The target was a DUF5335 family protein from an unclassified Colwellia, or possibly one domain of it: MTKYEIEPFNWQYLLNQLSIELENKTIHVEIIGESIGDLFKARDMTLIELIYDNKKDTVKIVCDHLVHLIKSPLTISFQQDQGVMNAIEILDDNVKKNVVKFKDPFLVPRP

The starting binder was a 125-residue nanobody, numbered here sequentially along its chain: QVQLVESGGGLVQTGGSLRLSCAASGRPTYNDTYGWFRQAPGKEREFVSSIQPWVDSKFYANSVKGRFTISRDNAKNTVYLQMNSLKAEDTAVYYCAAVQSVPISNKTLNFHFYWGQGTQVTVSS

In silico complex, binder last:
């Protein structure tokens, strides 16, 4: 599994593109602490919206049973395995990893 | 704008073969990733195969390895999926997909995802 870090200038555009592709698709959300492992896990959520609001510097993840806000993200990376992009990792300002895993993966773009 | 048009689907018996084609039009980016996905009734869409020309790599889902082959004809801007030894579980709508990398600056890229409308493959026993 490898990561591709998205440049901050691109966060809004690329998350909006992913949000369109993932709308009404099944996702899993995990929050992983820097030292203490799994802090939160939600499985089989239906994604409604995934956006970066550059005015508030906030990632918003809206699912059918969860609304998750990530303020002041430090990095946003997609994760790939065996030729598909199957997750986005958002590192927040408390150094927690917020991982959104896709059940329906995407093609990996050329860097 | 890129458009993807699939063809070559149809009805075939178990053990048979089909070759799917995906013609790309618009601003073709021959070095970008293309691939195939499929969706059977009542199931989520799943990855089948992809080709990454910029690293000269091809990828296959485990369920199709050894039976399906992805290939590309750059002159025709067309991607193919050769499907051999077809099984009933291969019955699905097959979608061509592409992801175009668009430079914004020397260090920054945007991505555009494209999907075809799909072509039906039905494998009867």
């Amino acid at each position: 599994m490898t990561k591709y870090e998205i440049e901050p200038f691109n966060w809004q555009y690329l998350l909006n593109q992913l949000s369109i592709e993932l709308e009404n698709k099944t996702i899993h959300v995990e929050i992983i602490g820097e030292s203490i492992g799994d802090l939160f896990k939600a499985r089989d959520m239906t994604l409604i919206e995934l956006i970066y609001d550059n005015k508030k510097d906030t990632v918003k993840i809206v699912c059918d049973h969860l609304v998750h806000l990530i303020k002041s993200p430090l990095t946003i990376s997609f994760q790939q395995d065996q030729g598909v992009m199957n997750a986005i990792e958002i590192l927040d300002d408390n150094v927690k990893k917020n991982v959104v895993k896709f059940k329906d993966p995407f093609l990996v773009p050329r860097p | 704008q890129v458009q993807l048009v699939e063809s070559g689907g149809g009805l075939v018996q178990t053990g048979g073969s089909l070759r799917l084609s995906c013609a790309a039009s618009g601003r073709p980016t021959y070095n970008d990733t293309y691939g195939w996905f499929r969706q059977a009734p009542g199931k989520e869409r799943e990855f089948v195969s992809s080709i990454q020309p910029w690293v000269d790599s091809k990828f296959y889902a485990n369920s199709v390895k050894g039976r399906f082959t992805i290939s590309r004809d750059n002159a025709k801007n067309t991607v193919y999926l050769q499907m051999n030894s077809l099984k009933a579980e291969d019955t699905a709508v097959y979608y061509c997909a592409a992801v175009q990398s668009v430079p914004i600056s020397n260090k920054t890229l945007n991505f555009h995802f494209y999907w075809g409308q799909g072509t039906q493959v039905t494998v009867s026993s």

The site had two main parts. The target's C-terminal loop, from Lys103 to Pro111, lay against the binder's CDRs and framework. Beside it, a helical face running from target Phe9 to Glu21 met CDR3. All structures and binding effects described here came from computation, not experiment. Each variant was built on the best design so far, the parent, and compared with it.

Ala97Thr + Ser101Gly lowered predicted affinity. Both positions were in CDR3, and Thr97 packed on target Leu107 just as the alanine had. Binder Ser101, however, had packed against target Arg110 and hydrogen-bonded to its backbone, whereas glycine made no consistent contact. The missing hydroxyl was the likelier cost, though the two mutations were not separated.

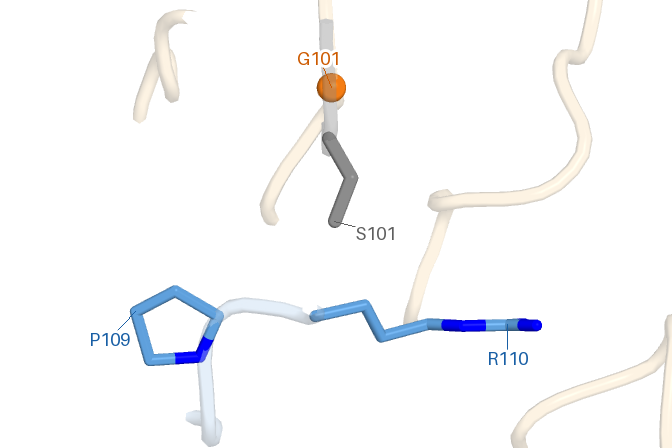
Ser101Gly near target Pro109 and Arg110, with the old side chain in gray, the new one in orange and target residues in blue. Here and below, any dashes link polar atoms that lie close in one sampled model; the text follows the consensus of the predictions, so the two can differ.

With Asn31Gln + Phe113Glu, predicted affinity fell sharply. In CDR1, Gln31 kept the asparagine's packing on target Arg110. In CDR3, Phe113 had rested on target Leu18 and Glu21, and its replacement put a carboxylate close to that of Glu21. Binder Trp115 also lost its hydrogen bond to the same glutamate. Trading a well-packed ring for charge repulsion probably did most of the damage.

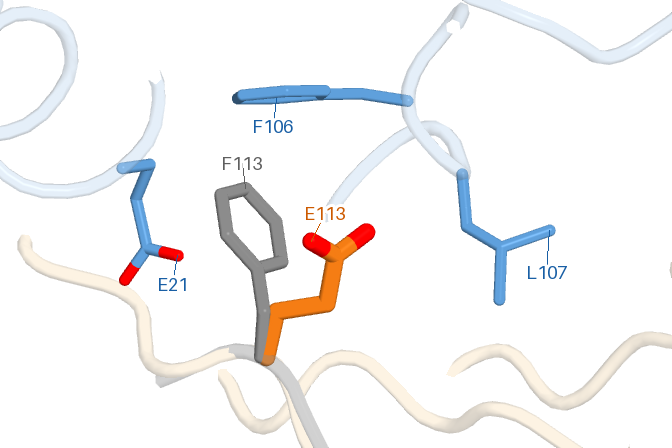
Phe113Glu with target Glu21, Phe106 and Leu107, the old binder superposed on the new pose.

Phe59Leu + Ser101Pro also brought predicted affinity down. The CDR2 ring of Phe59 had covered target Gln82 and Gly83, while leucine only grazed Gly83. Pro101 could not replace the serine's hydrogen bond and made little contact with target Arg110, which also lost its salt bridge to binder Asp32. New polar contacts from binder Asn31 and Glu44 evidently did not compensate.

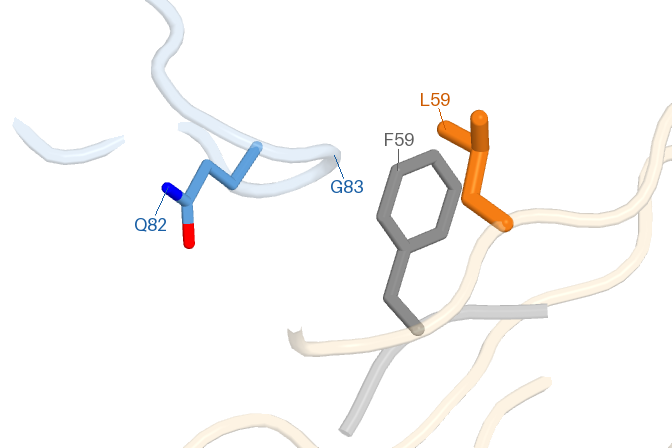
Phe59Leu beside target Gln82 and Gly83.

Asp32Thr + Val99Pro caused a large fall in predicted affinity, and the complex could not be modelled with confidence. In the parent, Asp32 of CDR1 formed the salt bridge with target Arg110, and Val99 of CDR3 packed on target Leu107 and Pro109. Threonine lacks the charge, and proline constrains the backbone, so either might have loosened the hold on the C-terminal loop.

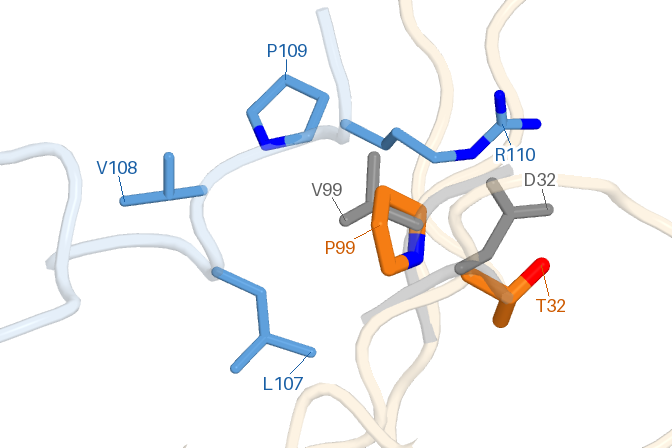
Val99Pro and Asp32Thr overlaid on the parent's pose, with target Leu107, Val108, Pro109 and Arg110.

Phe111Leu + Phe113Tyr sent predicted affinity far down, again without a reliable pose. Binder Phe111, in CDR3, had sat in a hydrophobic pocket lined by target Tyr4, Leu14, Phe78 and Pro109. Leucine would probably fill it less well, while Tyr113 would add a hydroxyl where the ring met target Leu18 and Glu21. Both substitutions looked conservative, but the pair was poorly tolerated.

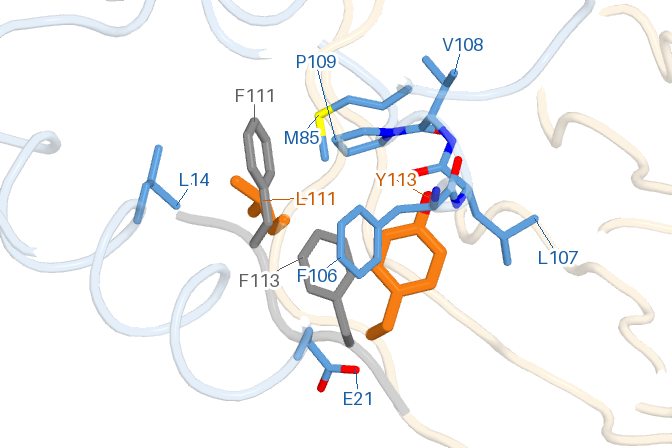
Phe111Leu and Phe113Tyr placed on the parent's pose, among target Leu14, Glu21, Met85, Phe106 and Pro109.

For Asp32Asn + Gly35Asp, predicted affinity dropped steeply and the binding mode became uncertain. Asparagine kept the shape of binder Asp32 but not the charge that paired with target Arg110. Gly35, in CDR1, had lain at the edge of target Leu107, so aspartate would bring bulk and charge to a hydrophobic spot. Either could account for the loss.

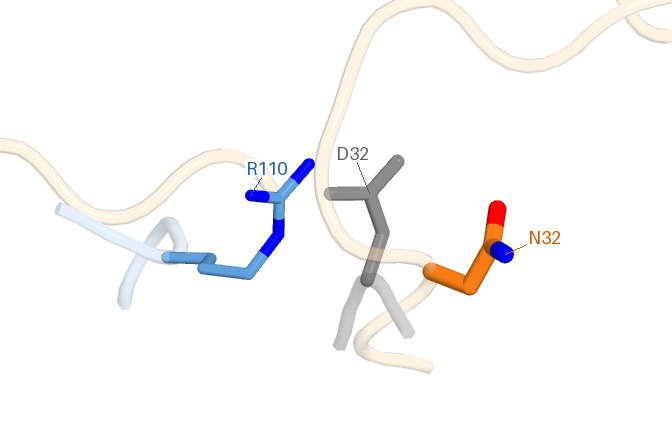
Asp32Asn and target Arg110, with the variant superposed on the parent's pose.

Thr33Tyr + Thr108Ser gave much lower predicted affinity and no dependable model of the complex. Thr33 in CDR1 had done two jobs, packing on target Leu107 and hydrogen-bonding to the backbone of target Val108. Tyrosine was probably too long to do the same. In CDR3, serine removed a methyl group from Thr108, which had packed on target Phe9 and Asn10.

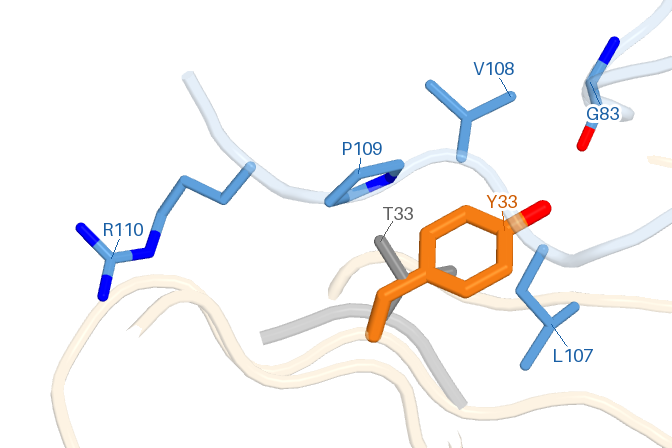
Thr33Tyr overlaid on the parent's pose, near target Gly83 and Leu107 through Arg110.

Asn31Thr + Tyr34Phe left predicted affinity essentially unchanged, and the parent was kept. Thr31 made less contact with target Arg110 than the asparagine had, and binder residue 34 only brushed target Leu107 with or without its hydroxyl. Neither the amide nor the hydroxyl of these CDR1 residues seemed to contribute much.

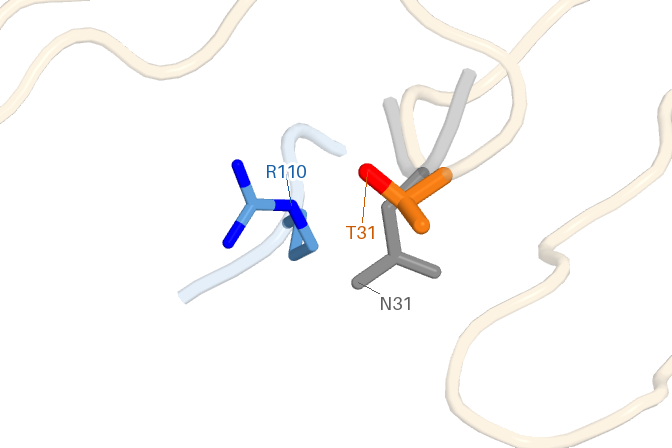
Asn31Thr next to target Arg110.

Ser101Lys + Leu109Phe raised predicted affinity, and this variant became the parent. Lys101 gave up the serine's hydrogen bond but reached target Pro111, packing on it and bonding to its backbone, although its positive charge lay near target Arg110. In CDR3, Phe109 kept the leucine's backbone hydrogen bond to target Asn10 and now packed on that residue too. Binder Lys107, Thr108 and Phe113 picked up contacts with target Phe9, Tyr13 and Gln17, respectively. A closer fit along the helical face may have contributed, but neither mutation could be credited alone.

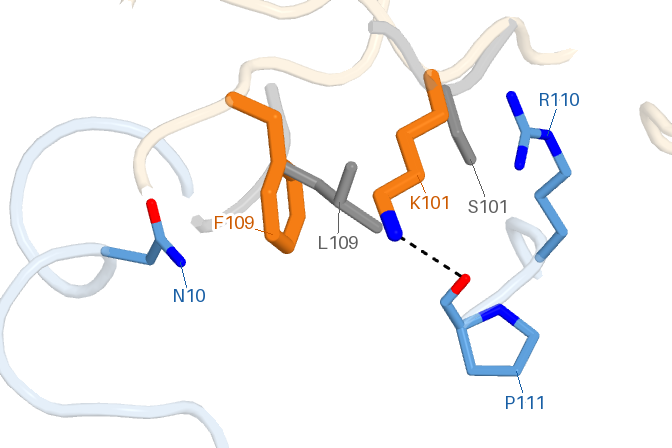
Leu109Phe and Ser101Lys with target Asn10, Arg110 and Pro111, the old binder superposed on the new pose.

With Lys107Pro + Phe111Trp, predicted affinity rose again, and both mutations were carried forward. Pro107 packed on target Phe9 as the lysine had, and may have stiffened CDR3. In this parent, binder Phe111 had contacted target Leu14 and Pro109; the larger indole reached Tyr4 and Phe78 as well. Binder Phe109 also settled against target Leu14. Fuller occupation of the pocket was a plausible explanation, consistent with the earlier loss in the variant carrying leucine at 111.

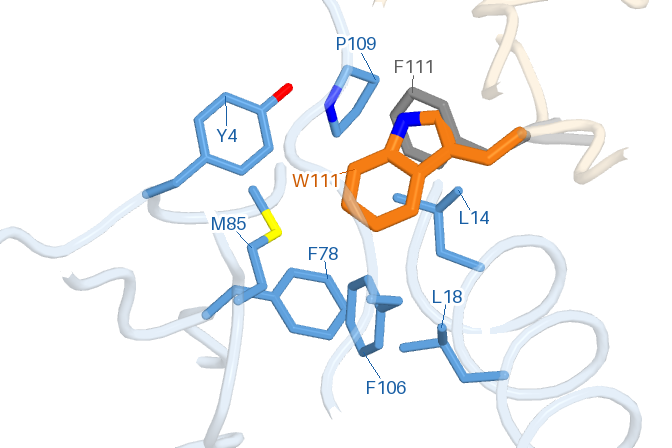
Phe111Trp among target Tyr4, Leu14, Leu18, Phe78, Met85, Phe106 and Pro109.

Asn31Ile + Trp54Ser cut predicted affinity severely. In the parent, binder Asn31 hydrogen-bonded to target Arg110, and both it and the CDR2 residue Trp54 packed on that arginine. Neither replacement held a steady contact, and binder Thr33 lost its bond to the target Val108 backbone. Since position 31 had tolerated threonine, I suspected mainly the missing indole, whose flat face suits an arginine side chain.

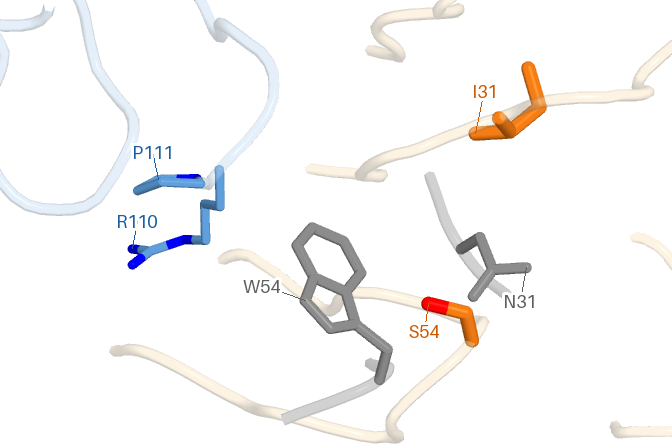
Trp54Ser and Asn31Ile beside target Arg110 and Pro111.

After Ser50Arg + Ala98Val, predicted affinity was far lower and the pose unreliable. Ser50 in CDR2 and Ala98 in CDR3 had both made only glancing contact with target Leu107, and Ser50 also with target Gly83. Such slight contacts did not themselves explain the fall. The larger side chains may have crowded the interface or disturbed the nanobody's own packing.

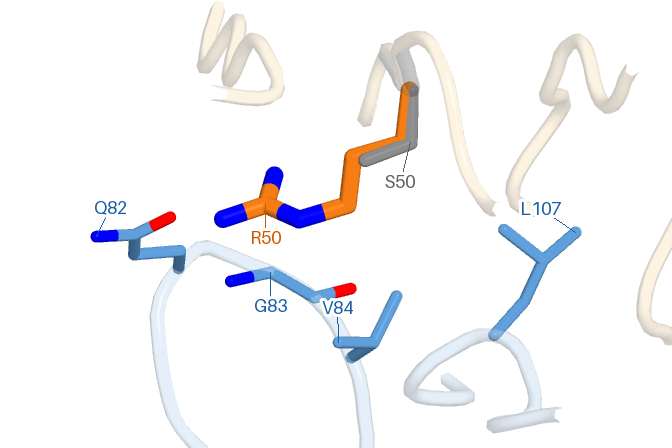
Ser50Arg placed on the parent's pose, with target Gln82, Gly83, Val84 and Leu107.

Asn31Gln + Thr33Glu likewise produced a steep fall in predicted affinity, with no trustworthy pose. Glutamine lengthened the binder side chain that had hydrogen-bonded to target Arg110. Glutamate at 33 would set a charge against target Leu107 and remove the hydroxyl that probably bonded to the Val108 backbone. As with tyrosine, a longer residue seemed ill suited to this position.

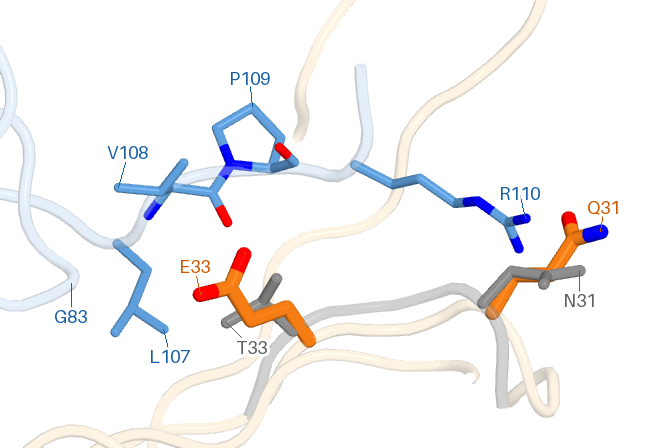
Thr33Glu and Asn31Gln overlaid on the parent's pose, near target Gly83 and Leu107 through Arg110.

Trp54Ser + Phe113Asp lowered predicted affinity greatly and left the binding mode unresolved. The pair removed aromatic rings from both parts of the site: binder Trp54 had packed on target Arg110, and Phe113 on target Gln17, Leu18, Glu21 and Phe106. Aspartate, like glutamate before it, would probably face repulsion from target Glu21.

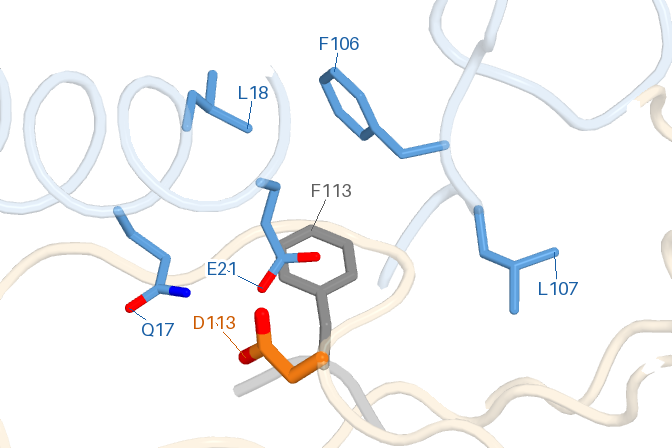
Phe113Asp placed on the parent's pose, with target Gln17, Leu18, Glu21, Phe106 and Leu107.

Asn31Glu + Lys101Ser lifted predicted affinity, giving a new parent. Restoring serine at 101 exchanged the lysine's packing on target Pro111 for the original hydrogen bond to the target Arg110 backbone. Glu31 lost the asparagine's hydrogen bond and scarcely touched Arg110, so any benefit from it was probably longer-range attraction. Both mutations made the binder more negative near that arginine, and elsewhere binder Glu44 gained a salt bridge with target Lys103. The lysine had evidently not been essential.

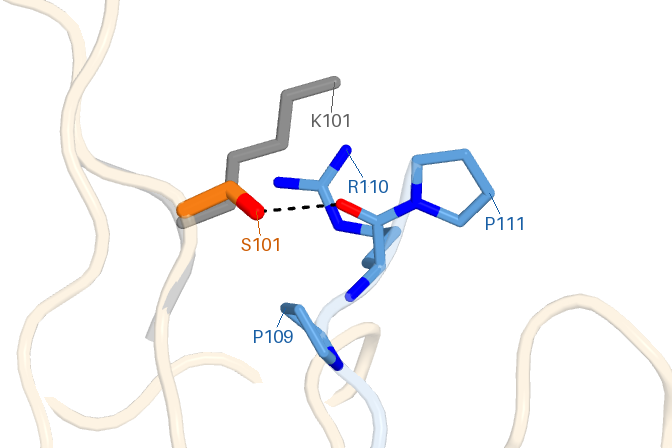
Lys101Ser near target Pro109, Arg110 and Pro111.

With Val99Met + Phe109Ser, predicted affinity fell a long way and the binder shifted on the target. Met99 still packed on target Leu107 and Pro109. Ser109, however, kept neither the phenylalanine's packing on target Asn10 and Leu14 nor its backbone hydrogen bond. The salt bridges from binder Asp32 and Glu44 also disappeared. The ring may have helped to hold CDR3 in place, though the longer methionine could also have displaced the binder.

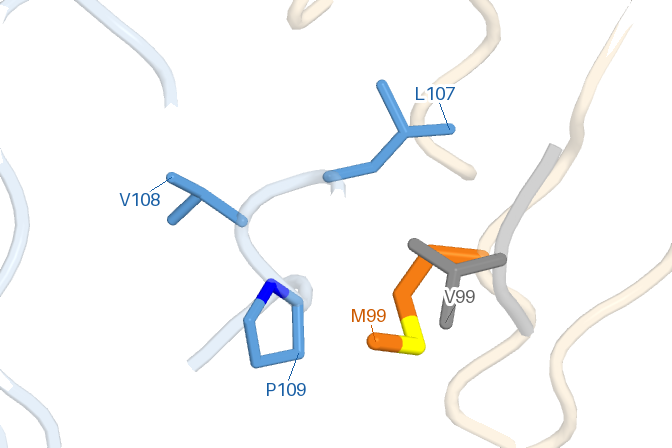
Val99Met against target Leu107, Val108 and Pro109.

Trp54Ser + Phe113Asp, repeated on this newer parent, again caused a large drop in predicted affinity and yielded no reliable pose. Binder Trp54 had by now spread across target Val108, Pro109, Arg110 and Pro111, while Phe113 lay on target Gln17, Glu21 and Phe106. Small polar residues could hardly be expected to cover either surface.

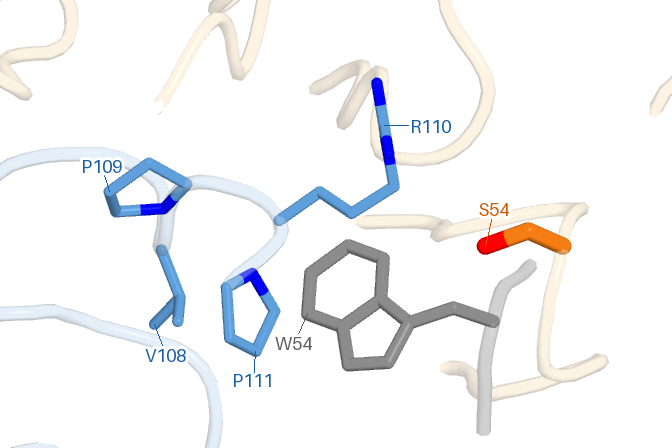
Trp54Ser overlaid on the parent's pose, with target Val108, Pro109, Arg110 and Pro111.

The best design overall carried Asn31Glu + Lys107Pro + Leu109Phe + Phe111Trp, with position 101 back to serine. Its predicted affinity was far higher than that of the starting nanobody, and its interface was modelled with confidence.

Its sequence was: QVQLVESGGGLVQTGGSLRLSCAASGRPTYEDTYGWFRQAPGKEREFVSSIQPWVDSKFYANSVKGRFTISRDNAKNTVYLQMNSLKAEDTAVYYCAAVQSVPISNPTFNWHFYWGQGTQVTVSS

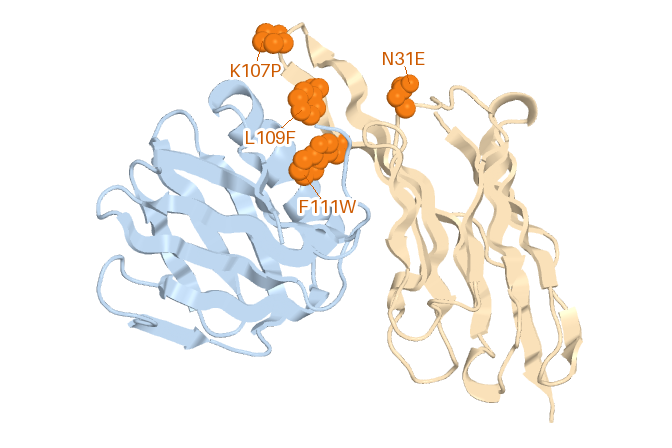
The whole final complex, with the target in pale blue, the binder in pale orange and side chains that differ from the start as orange spheres.

Because mutations came in pairs, the preferences at single positions remained inferences. Along the target's helical face, the predictions favored large aromatic side chains in CDR3: Trp111 in the pocket formed by target Leu14, Leu18, Phe78, Met85 and Pro109, Phe109 against target Asn10 and Leu14, and Phe113 over target Gln17, Glu21 and Phe106. Binder Pro107 was well accommodated on target Phe9.

Around target Arg110, they favored an acid at binder position 32 for the salt bridge, Trp54 for broad packing and Ser101 for the backbone hydrogen bond, with glutamate acceptable at the more peripheral position 31. Target Leu107 was best met by compact binder residues, notably Val99 and Thr33, the latter also bonding to the target Val108 backbone.

The predictions argued against an acid at binder position 113 facing target Glu21, against bulk or charge at binder positions 33, 35 and 50 near target Leu107, and against shrinking the binder's aromatic residues at 54, 59, 109 and 111.